User: Which surface of this bacterial amino-acid acetyltransferase does the 85-residue minibinder cover?

Target: MEEKSIFRDAEQADWPAIEALLQSAALPLDGARECLANFIVGEADGALCCVAGFEHYGRHGLLRSVAVSESMRGRGVGERLLDAIKFRANSHRISSLYLLTTTASHFFVSRGFTHIERVEVPIAVHASLEFKGVCPASANAMVAYLN

Starting binder: QPRKRLTKKEIKEILKLIAKNLNAPNPEIKMYRRKGDIVRLAIEFKEGGKTKYAAFVYDLKTKKLTQIKGFTPSQKGFRYLYSNQ

Structure prediction before any mutation:
Amino acid sequence: MEEKSIFRDAEQADWPAIEALLQSAALPLDGARECLANFIVGEADGALCCVAGFEHYGRHGLLRSVAVSESMRGRGVGERLLDAIKFRANSHRISSLYLLTTTASHFFVSRGFTHIERVEVPIAVHASLEFKGVCPASANAMVAYLN
Amino acid sequence: QPRKRLTKKEIKEILKLIAKNLNAPNPEIKMYRRKGDIVRLAIEFKEGGKTKYAAFVYDLKTKKLTQIKGFTPSQKGFRYLYSNQ
């Protein structure tokens, strides 16, 4: 069955639905609302089914808040969502997109991310709440380079 | 806060115009970006059983639809949505 979600830029009115998606995925809310201008959402049948966003640190970005509803998993939604957020980040002149993950490394490797040590993440990105304790110390750092 | 969302009615109207323009049944909006009254759309459709991609600009005020040409089809979507930032 073909995936039929429609992607668009997030708006402030989406926050309650985004909050619910992040909570159901056990992802942190801290700092997410403040950077909603850099978020993309997907809708299916009039309801939000996915979200992704980034924090902006000069030429570096921190990918965060990547969630797909359980009913939409396994349909290629996550792949399309990462493609869209990468193009959006690149349009903001971001050349390297970083992330922290505990459980989803395989998904990100297949989408052009590679493992790095946390110390290799640029110091500017460490200003993020995710590095200041919001994400567990066991979370793996990864990077994708954008054109 | 600028509106980023289209209504269900606007989506239906846009899809009807796109289907007519492409002479294709059941085109799908994969992604759109709205800036004020201007909407950029990435479209997937079938032609001869093959998946094809198209890009459009729609003006919500004038109701004018314009196809943007010169894009190579891609499984990953359409760079057009972000090309003029």
């Amino acid at each position: 069955m073909e995936e039929k979600s429609i992607f668009r830029d997030a708006e402030q009115a989406d926050w309650p639905a985004i909050e619910a998606l992040l909570q159901s995925a056990a992802l942190p809310l801290d700092g997410a609302r403040e950077c909603l201008a850099n978020f993309i959402v997907g809708e299916a049948d009039g309801a939000l089914c996915c979200v992704a966003g980034f924090e902006h640190y000069g030429r570096h970005g921190l990918l965060r808040s990547v969630a797909v509803s359980e009913s939409m998993r396994g349909r290629g939604v996550g792949e399309r969502l990462l493609d869209a957020i990468k193009f959006r980040a690149n349009s903001h002149r971001i050349s390297s997109l970083y992330l922290l993950t505990t459980t989803a490394s395989h998904f990100f490797v297949s989408r052009g991310f590679t493992h790095i040590e946390r110390v290799e993440v640029p110091i500017a990105v460490h200003a993020s709440l995710e590095f200041k304790g919001v994400c567990p110390a066991s979370a793996n750092a990864m990077v994708a380079y954008l054109n | 806060q600028p509106r980023k969302r289209l209504t269900k009615k606007e989506i239906k109207e846009i899809l009807k115009l796109i289907a007519k323009n492409l002479n294709a049944p059941n085109p799908e909006i994969k992604m759109y970006r709205r800036k004020g009254d201007i909407v950029r759309l990435a479209i997937e459709f079938k032609e001869g059983g093959k998946t094809k991609y198209a890009a459009f600009v729609y003006d919500l005020k004038t109701k004018k639809l314009t196809q943007i040409k010169g894009f190579t089809p891609s499984q990953k979507g359409f760079r057009y949505l972000y090309s003029n930032q």

Reply: It covers the target's strand from I6 to D9, nearby I40 and E43, and a helix face running from R80 to S91. The binder's first strand pairs with the target's backbone at F7, while its second helix lies against the target's F87. All structures and binding outcomes here are computed, with outcomes estimated from predicted interface scores, and none has been measured. Each trial mutates the reference, meaning the best binder so far.

User: What happens with K30L and Y82D?

Reply: The variant is far inferior by the score. On the first strand, L30 packs against the target's F7, R80, D83 and A84 but gives up lysine's salt bridge to E3. On the second helix, D82 loses tyrosine's packing on the target's F87, R88 and S91, and the pose shifts.

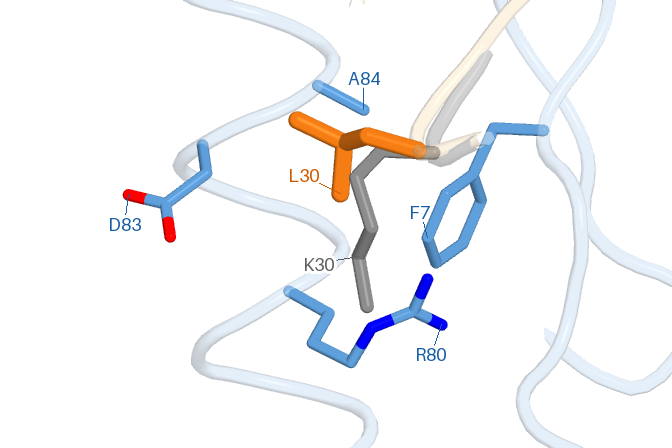
K30L near target F7, R80, D83 and A84, with the old binder laid onto the new pose (old side chain gray, new orange, target residues blue). Throughout, dashed lines are the polar contacts of just the one model drawn; the text goes by what most predictions agree on, which may be fewer bonds.

User: And K30F, M31V, Y32F and R33I, all along that strand?

Reply: By the model, binding is much less likely. The binder shifts, losing salt bridges to the target's E3 and D9, M31's contact with I40, and Y32's packing on I6 and R8. New hydrophobic contacts with the target's helix apparently don't compensate.

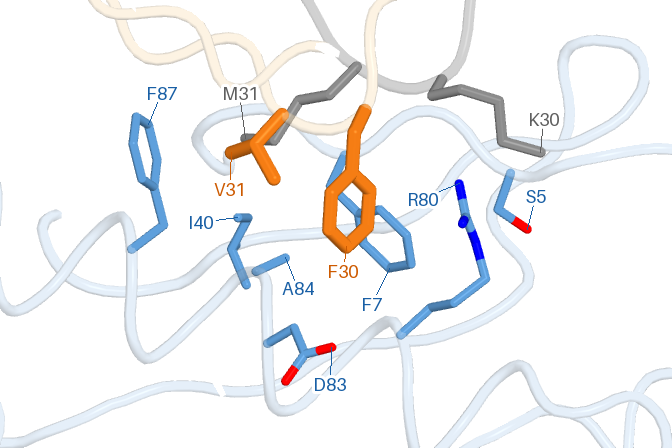
K30F and M31V with target F7, I40, R80, A84 and F87.

User: How about I29L with R33K?

Reply: That pair is inferior by the score. L29 still packs on the target's I6, and K33 keeps the salt bridge to D9, so the contacts don't explain the drop.

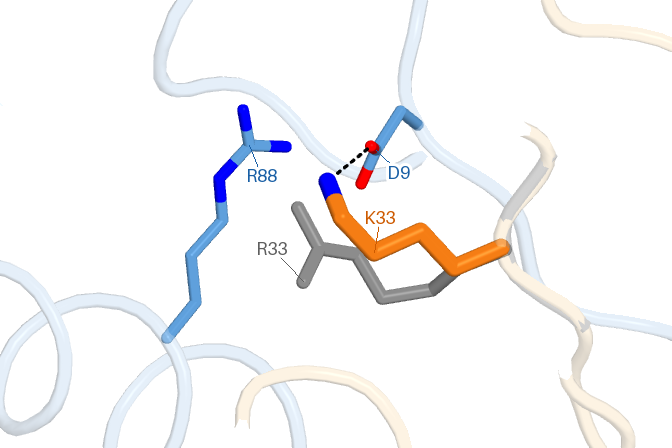
R33K with target D9 and R88.

User: What do Q1F, I29R, K30H and Y82V do?

Reply: They make binding far less likely, by the model, and no reliable pose emerges. In the reference, I29 and Y82 cover the target's I6 and F87. A charged arginine and a small valine may be poor replacements.

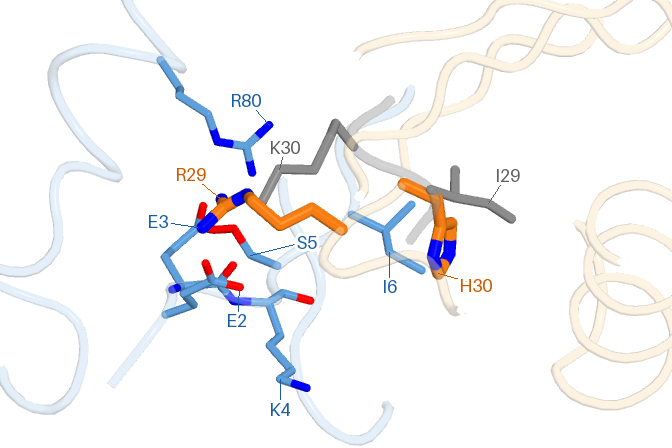
K30H and I29R laid onto the reference pose, near target E3, I6 and R80.

User: What about I11A, K30E, R33F and Q85R?

Reply: The score rates this far inferior. Alanine in the first helix no longer reaches the target's I6, F33 cannot form a salt bridge with D9, and R85 leaves S91. E30 keeps only its backbone hydrogen bond to the target's F7. The blame can't be divided among them.

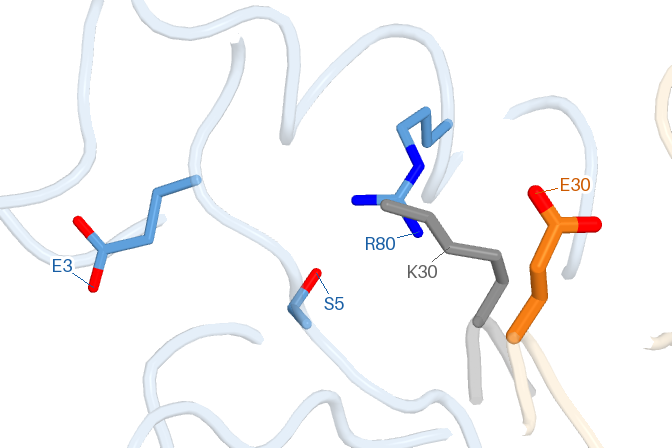
K30E with target E3, S5 and R80.

User: How does the trial with K4F, E28Q, R33N and Y82D fare?

Reply: It is much less likely to bind, by the model, which cannot place it confidently. The mutations remove the charges that pair with the target's K4 and D9, the ring on F87, and a loop lysine that lies against D9 and E11.

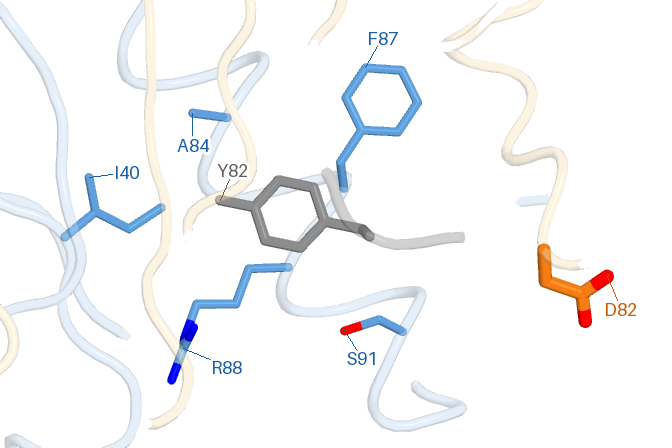
Y82D laid onto the reference pose, near target F87, R88 and S91.

User: And Q1S, K30M, K76N and Y82K?

Reply: This combination is inferior by the score. S1 loses the target's Q12, M30 keeps just the backbone bond to F7, and N76 only grazes D83. K82 hydrogen-bonds to the target's N90, possibly a poor trade for tyrosine's broad packing.

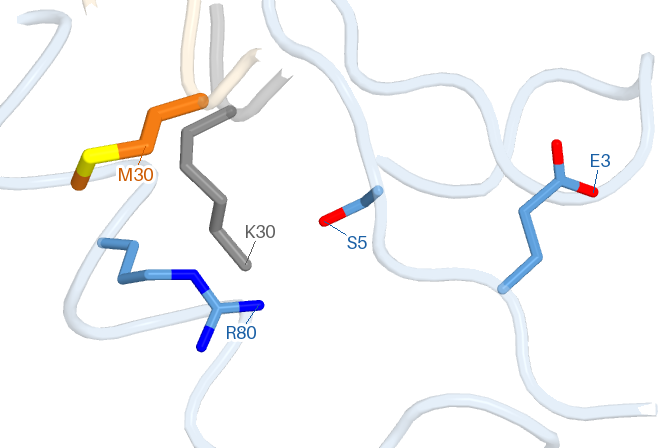
K30M with target E3, S5 and R80.

User: What comes of E28F, Y32R, R79F and Y82F?

Reply: Binding becomes far less likely, by the model, with no dependable pose. F28 cannot form a salt bridge with the target's K4. Y32 normally packs on the target's I6 and R8, so an arginine there might be repelled by R8.

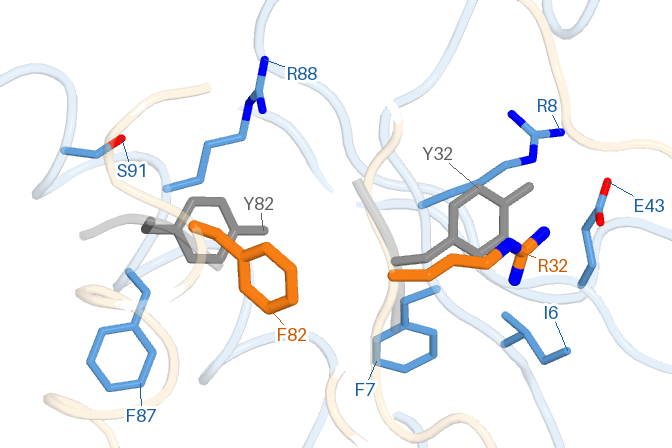
Y32R and Y82F laid onto the reference pose, near target I6, R8, F87 and R88.

User: What about K30Q and R79G?

Reply: They leave the score about level, and the reference stays. Q30 loses the salt bridge to the target's E3 but hydrogen-bonds to R80, without lysine's like charge. G79 hardly meets the target's F87, which the binder's Q75 now contacts. Neither original side chain seems essential.

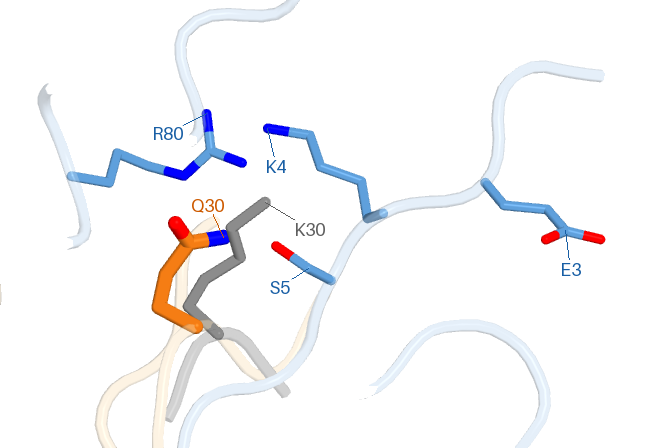
K30Q with target E3, K4, S5 and R80.

User: And K30R, R79Q, Y82L and Q85M?

Reply: By the score, the result is inferior. R30 finds the target's E2 but keeps a positive charge beside R80. Q79 still packs on the target's F87, whereas L82 and M85 make no lasting contact, which may loosen the hold on that helix.

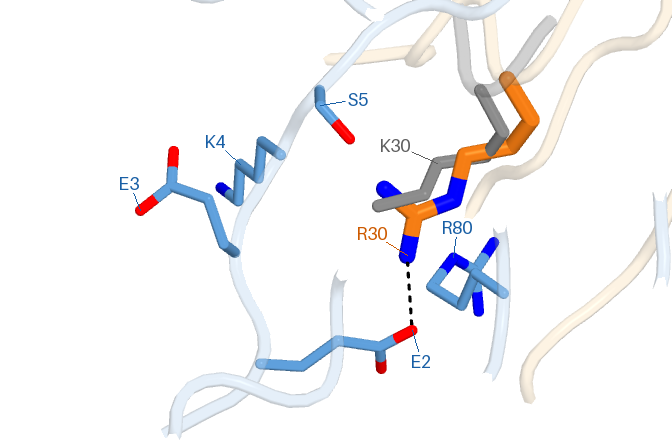
K30R with target E2, E3 and R80.

User: How do I29V, Y32W, R33K and Y82F perform?

Reply: The model finds this variant much less likely to bind and offers no trustworthy pose. Each mutation is conservative, but together they alter the partners of the target's I6, R8, D9 and F87, so exact shape may matter.

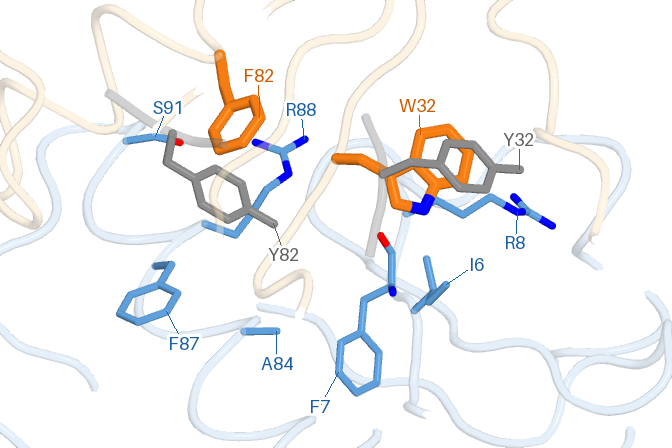
Y32W and Y82F with target I6, R8, F87 and R88.

User: What of R5Y, K30L, M31Y and Y82F?

Reply: They are inferior by the score. Y31 adds packing on the target's R8 and A84 and a hydrogen bond to D9, but the pose shifts. Y5 and L30 lose the salt bridges to the target's E43 and E3, and F82 has no stable contact.

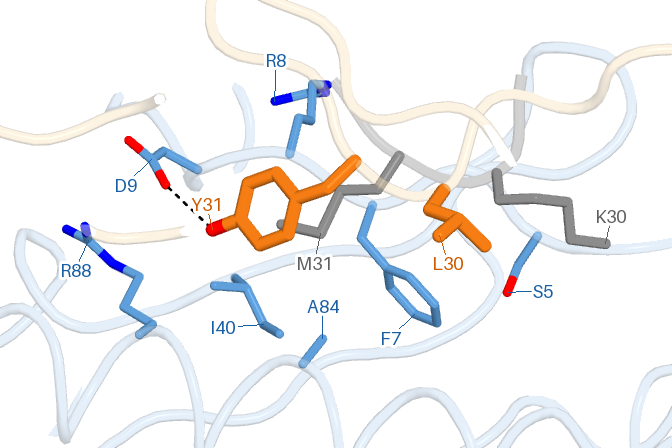
M31Y and K30L with target F7, R8, D9, I40 and A84.

User: What happens with E28S and F78L?

Reply: This variant is superior by the score and becomes the reference. On the second helix, L78 packs against the target's F87, where phenylalanine had no steady contact. On the strand, S28 gives up a salt bridge to the target's K4 but removes a negative charge near E2. Either mutation could account for the gain.

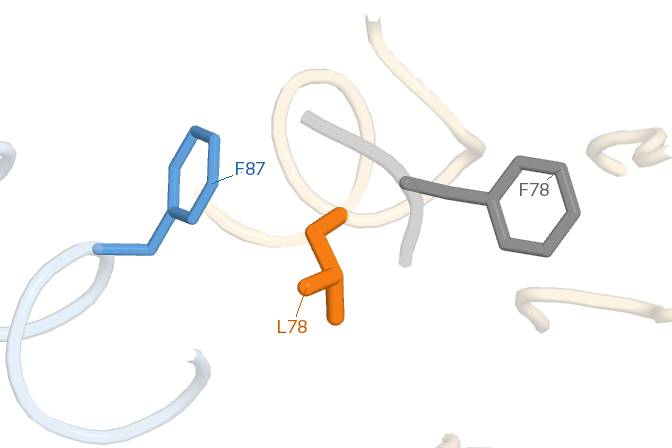
F78L with target F87.

User: From there, what about R3Q, I11F, K30R and N84A?

Reply: Binding is far less likely, by the model. Positions 3 and 84 make only glancing contacts to begin with. F11 loses the target's I6, and R30 pairs with D83 instead of E3 while staying near the positive R80. The binder's Y82 also slips off the target's F87.

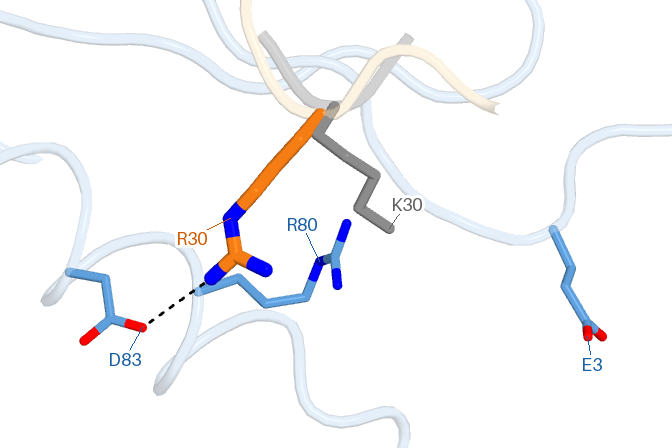
K30R with target E3, R80 and D83.

User: And K4N, I11Y, L78V and Y82F?

Reply: The score ranks them far inferior. N4 adds a hydrogen bond to the target's A10 backbone, and Y11 still meets I6. However, the shorter V78 barely reaches the target's F87, and F82 keeps F87 but loses R88 and S91. The binder's K30 also loses its salt bridge.

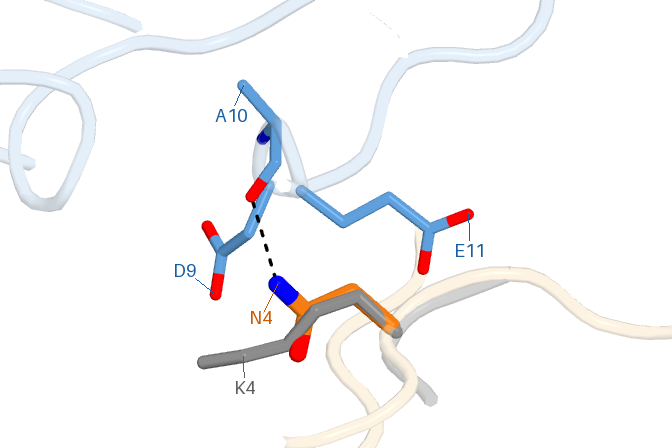
K4N with target D9, A10 and E11.

User: What do K30E, I68K, T72N and S83E do?

Reply: The design is more likely to bind, by the model, and all four carry into the new reference. E30 forms salt bridges with the target's K4 and R80, turning a like-charge encounter into an attraction. The other three lie in loops with no steady target contact. That makes E30 a plausible cause, but it isn't isolated, and it formed neither bridge alongside I11A, R33F and Q85R.

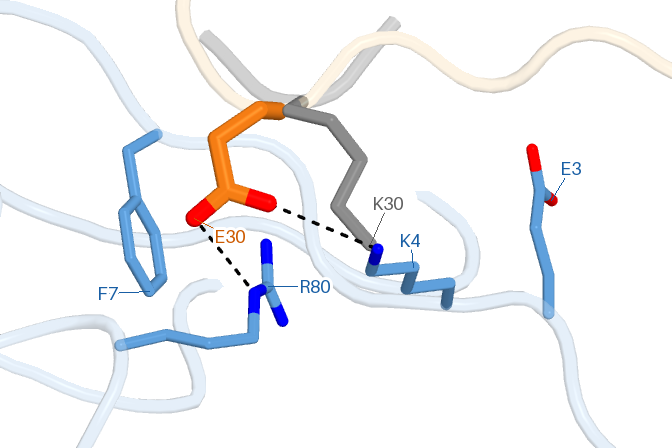
K30E with target E3, K4, F7 and R80.

User: How about F45Y and R79E?

Reply: The score is essentially unchanged, so neither is kept. Position 45, on the second strand, has no steady target contact either way. E79 only brushes the target's F87, and the binder's Q75 steps in again, while its K76 loses a salt bridge to the target's D83.

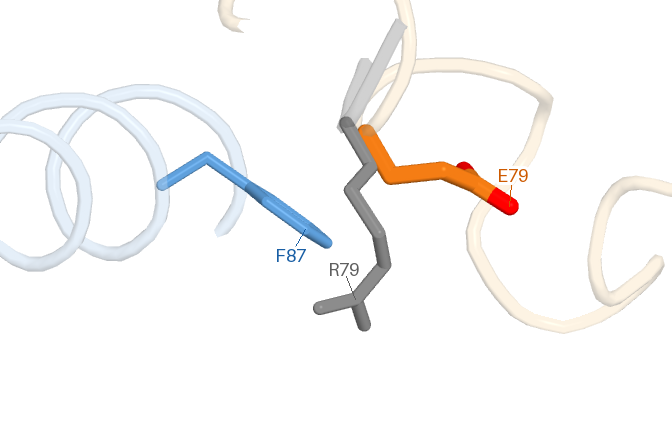
R79E with target F87.

User: And L78S with R79L?

Reply: This pair is inferior by the score. L79 keeps the packing on the target's F87, but small, polar S78 loses leucine's contact with D83 and nearly all of it with F87. Since position 79 has tolerated other changes, losing L78 is the likelier cause.

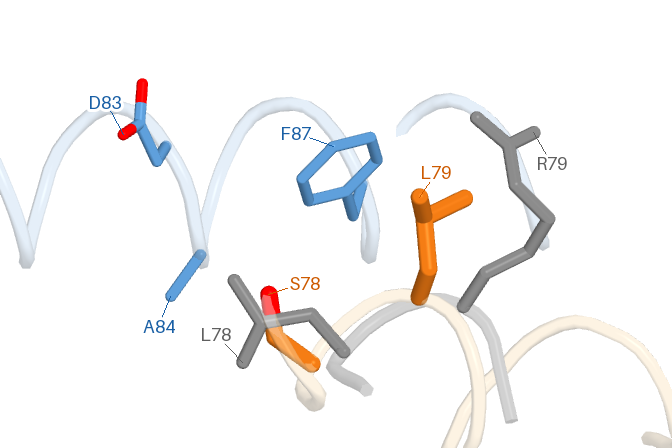
L78S and R79L with target D83, A84 and F87.

User: What about R5K, I11M, I29K and Y82S?

Reply: By the model, they make binding much less likely, and the pose is uncertain. Both isoleucines on the target's I6 are replaced, one by a charged residue, and serine is probably too small to cover F87. K5 at least keeps the charge that pairs with the target's E43.

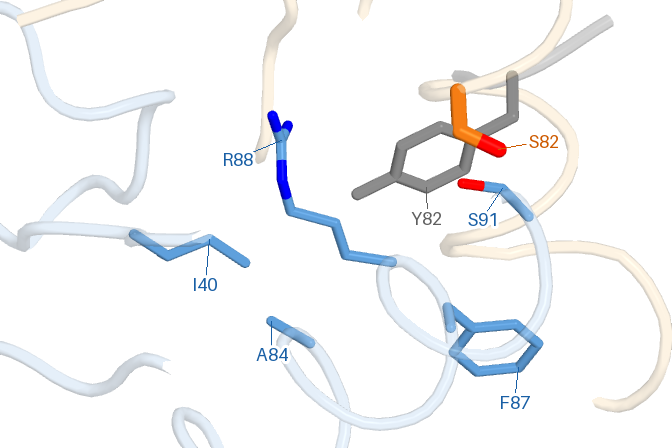
Y82S laid onto the reference pose, near target F87, R88 and S91.

User: Which design is best overall, and what does this target want?

Reply: The best carries E28S, K30E, I68K, T72N, F78L and S83E. It is superior to the start by the score, with a confidently predicted interface.

Final binder: QPRKRLTKKEIKEILKLIAKNLNAPNPSIEMYRRKGDIVRLAIEFKEGGKTKYAAFVYDLKTKKLTQKKGFNPSQKGLRYLYENQ

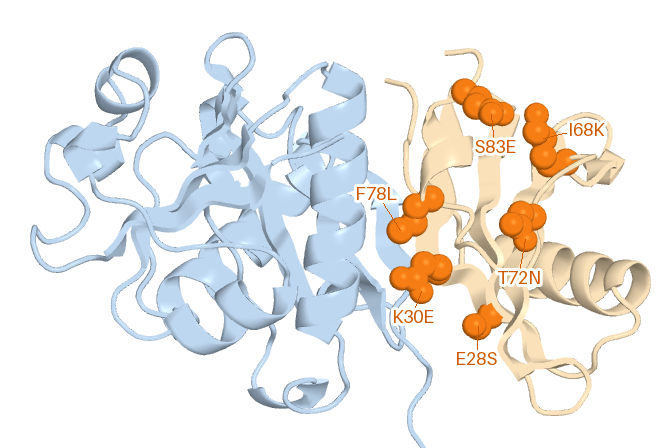
The final complex, with the target pale blue, the binder pale orange and side chains that differ from the start as orange spheres.

The predictions favor a binder strand paired with the target's F7 through the backbone at positions 30 and 32. Around it, the binder's I11, I29 and Y32 pack on the target's I6, and M31 covers F7 and I40. On the target's helix, they favor binder L78 against F87 and Y82 across F87, R88 and S91, while position 79 is tolerant.

They also favor complementary charges: binder E30 and E44 facing the target's K4, with E30 also reaching R80, and binder R5, R33 and K76 facing the target's E43, D9 and D83.

Avoid shrinking L78, making the strand uniformly hydrophobic, or replacing I11, I29, Y32, R33 or Y82. Every variant that changed one of those five is predicted to be inferior, even with similar side chains, though each carried other mutations too.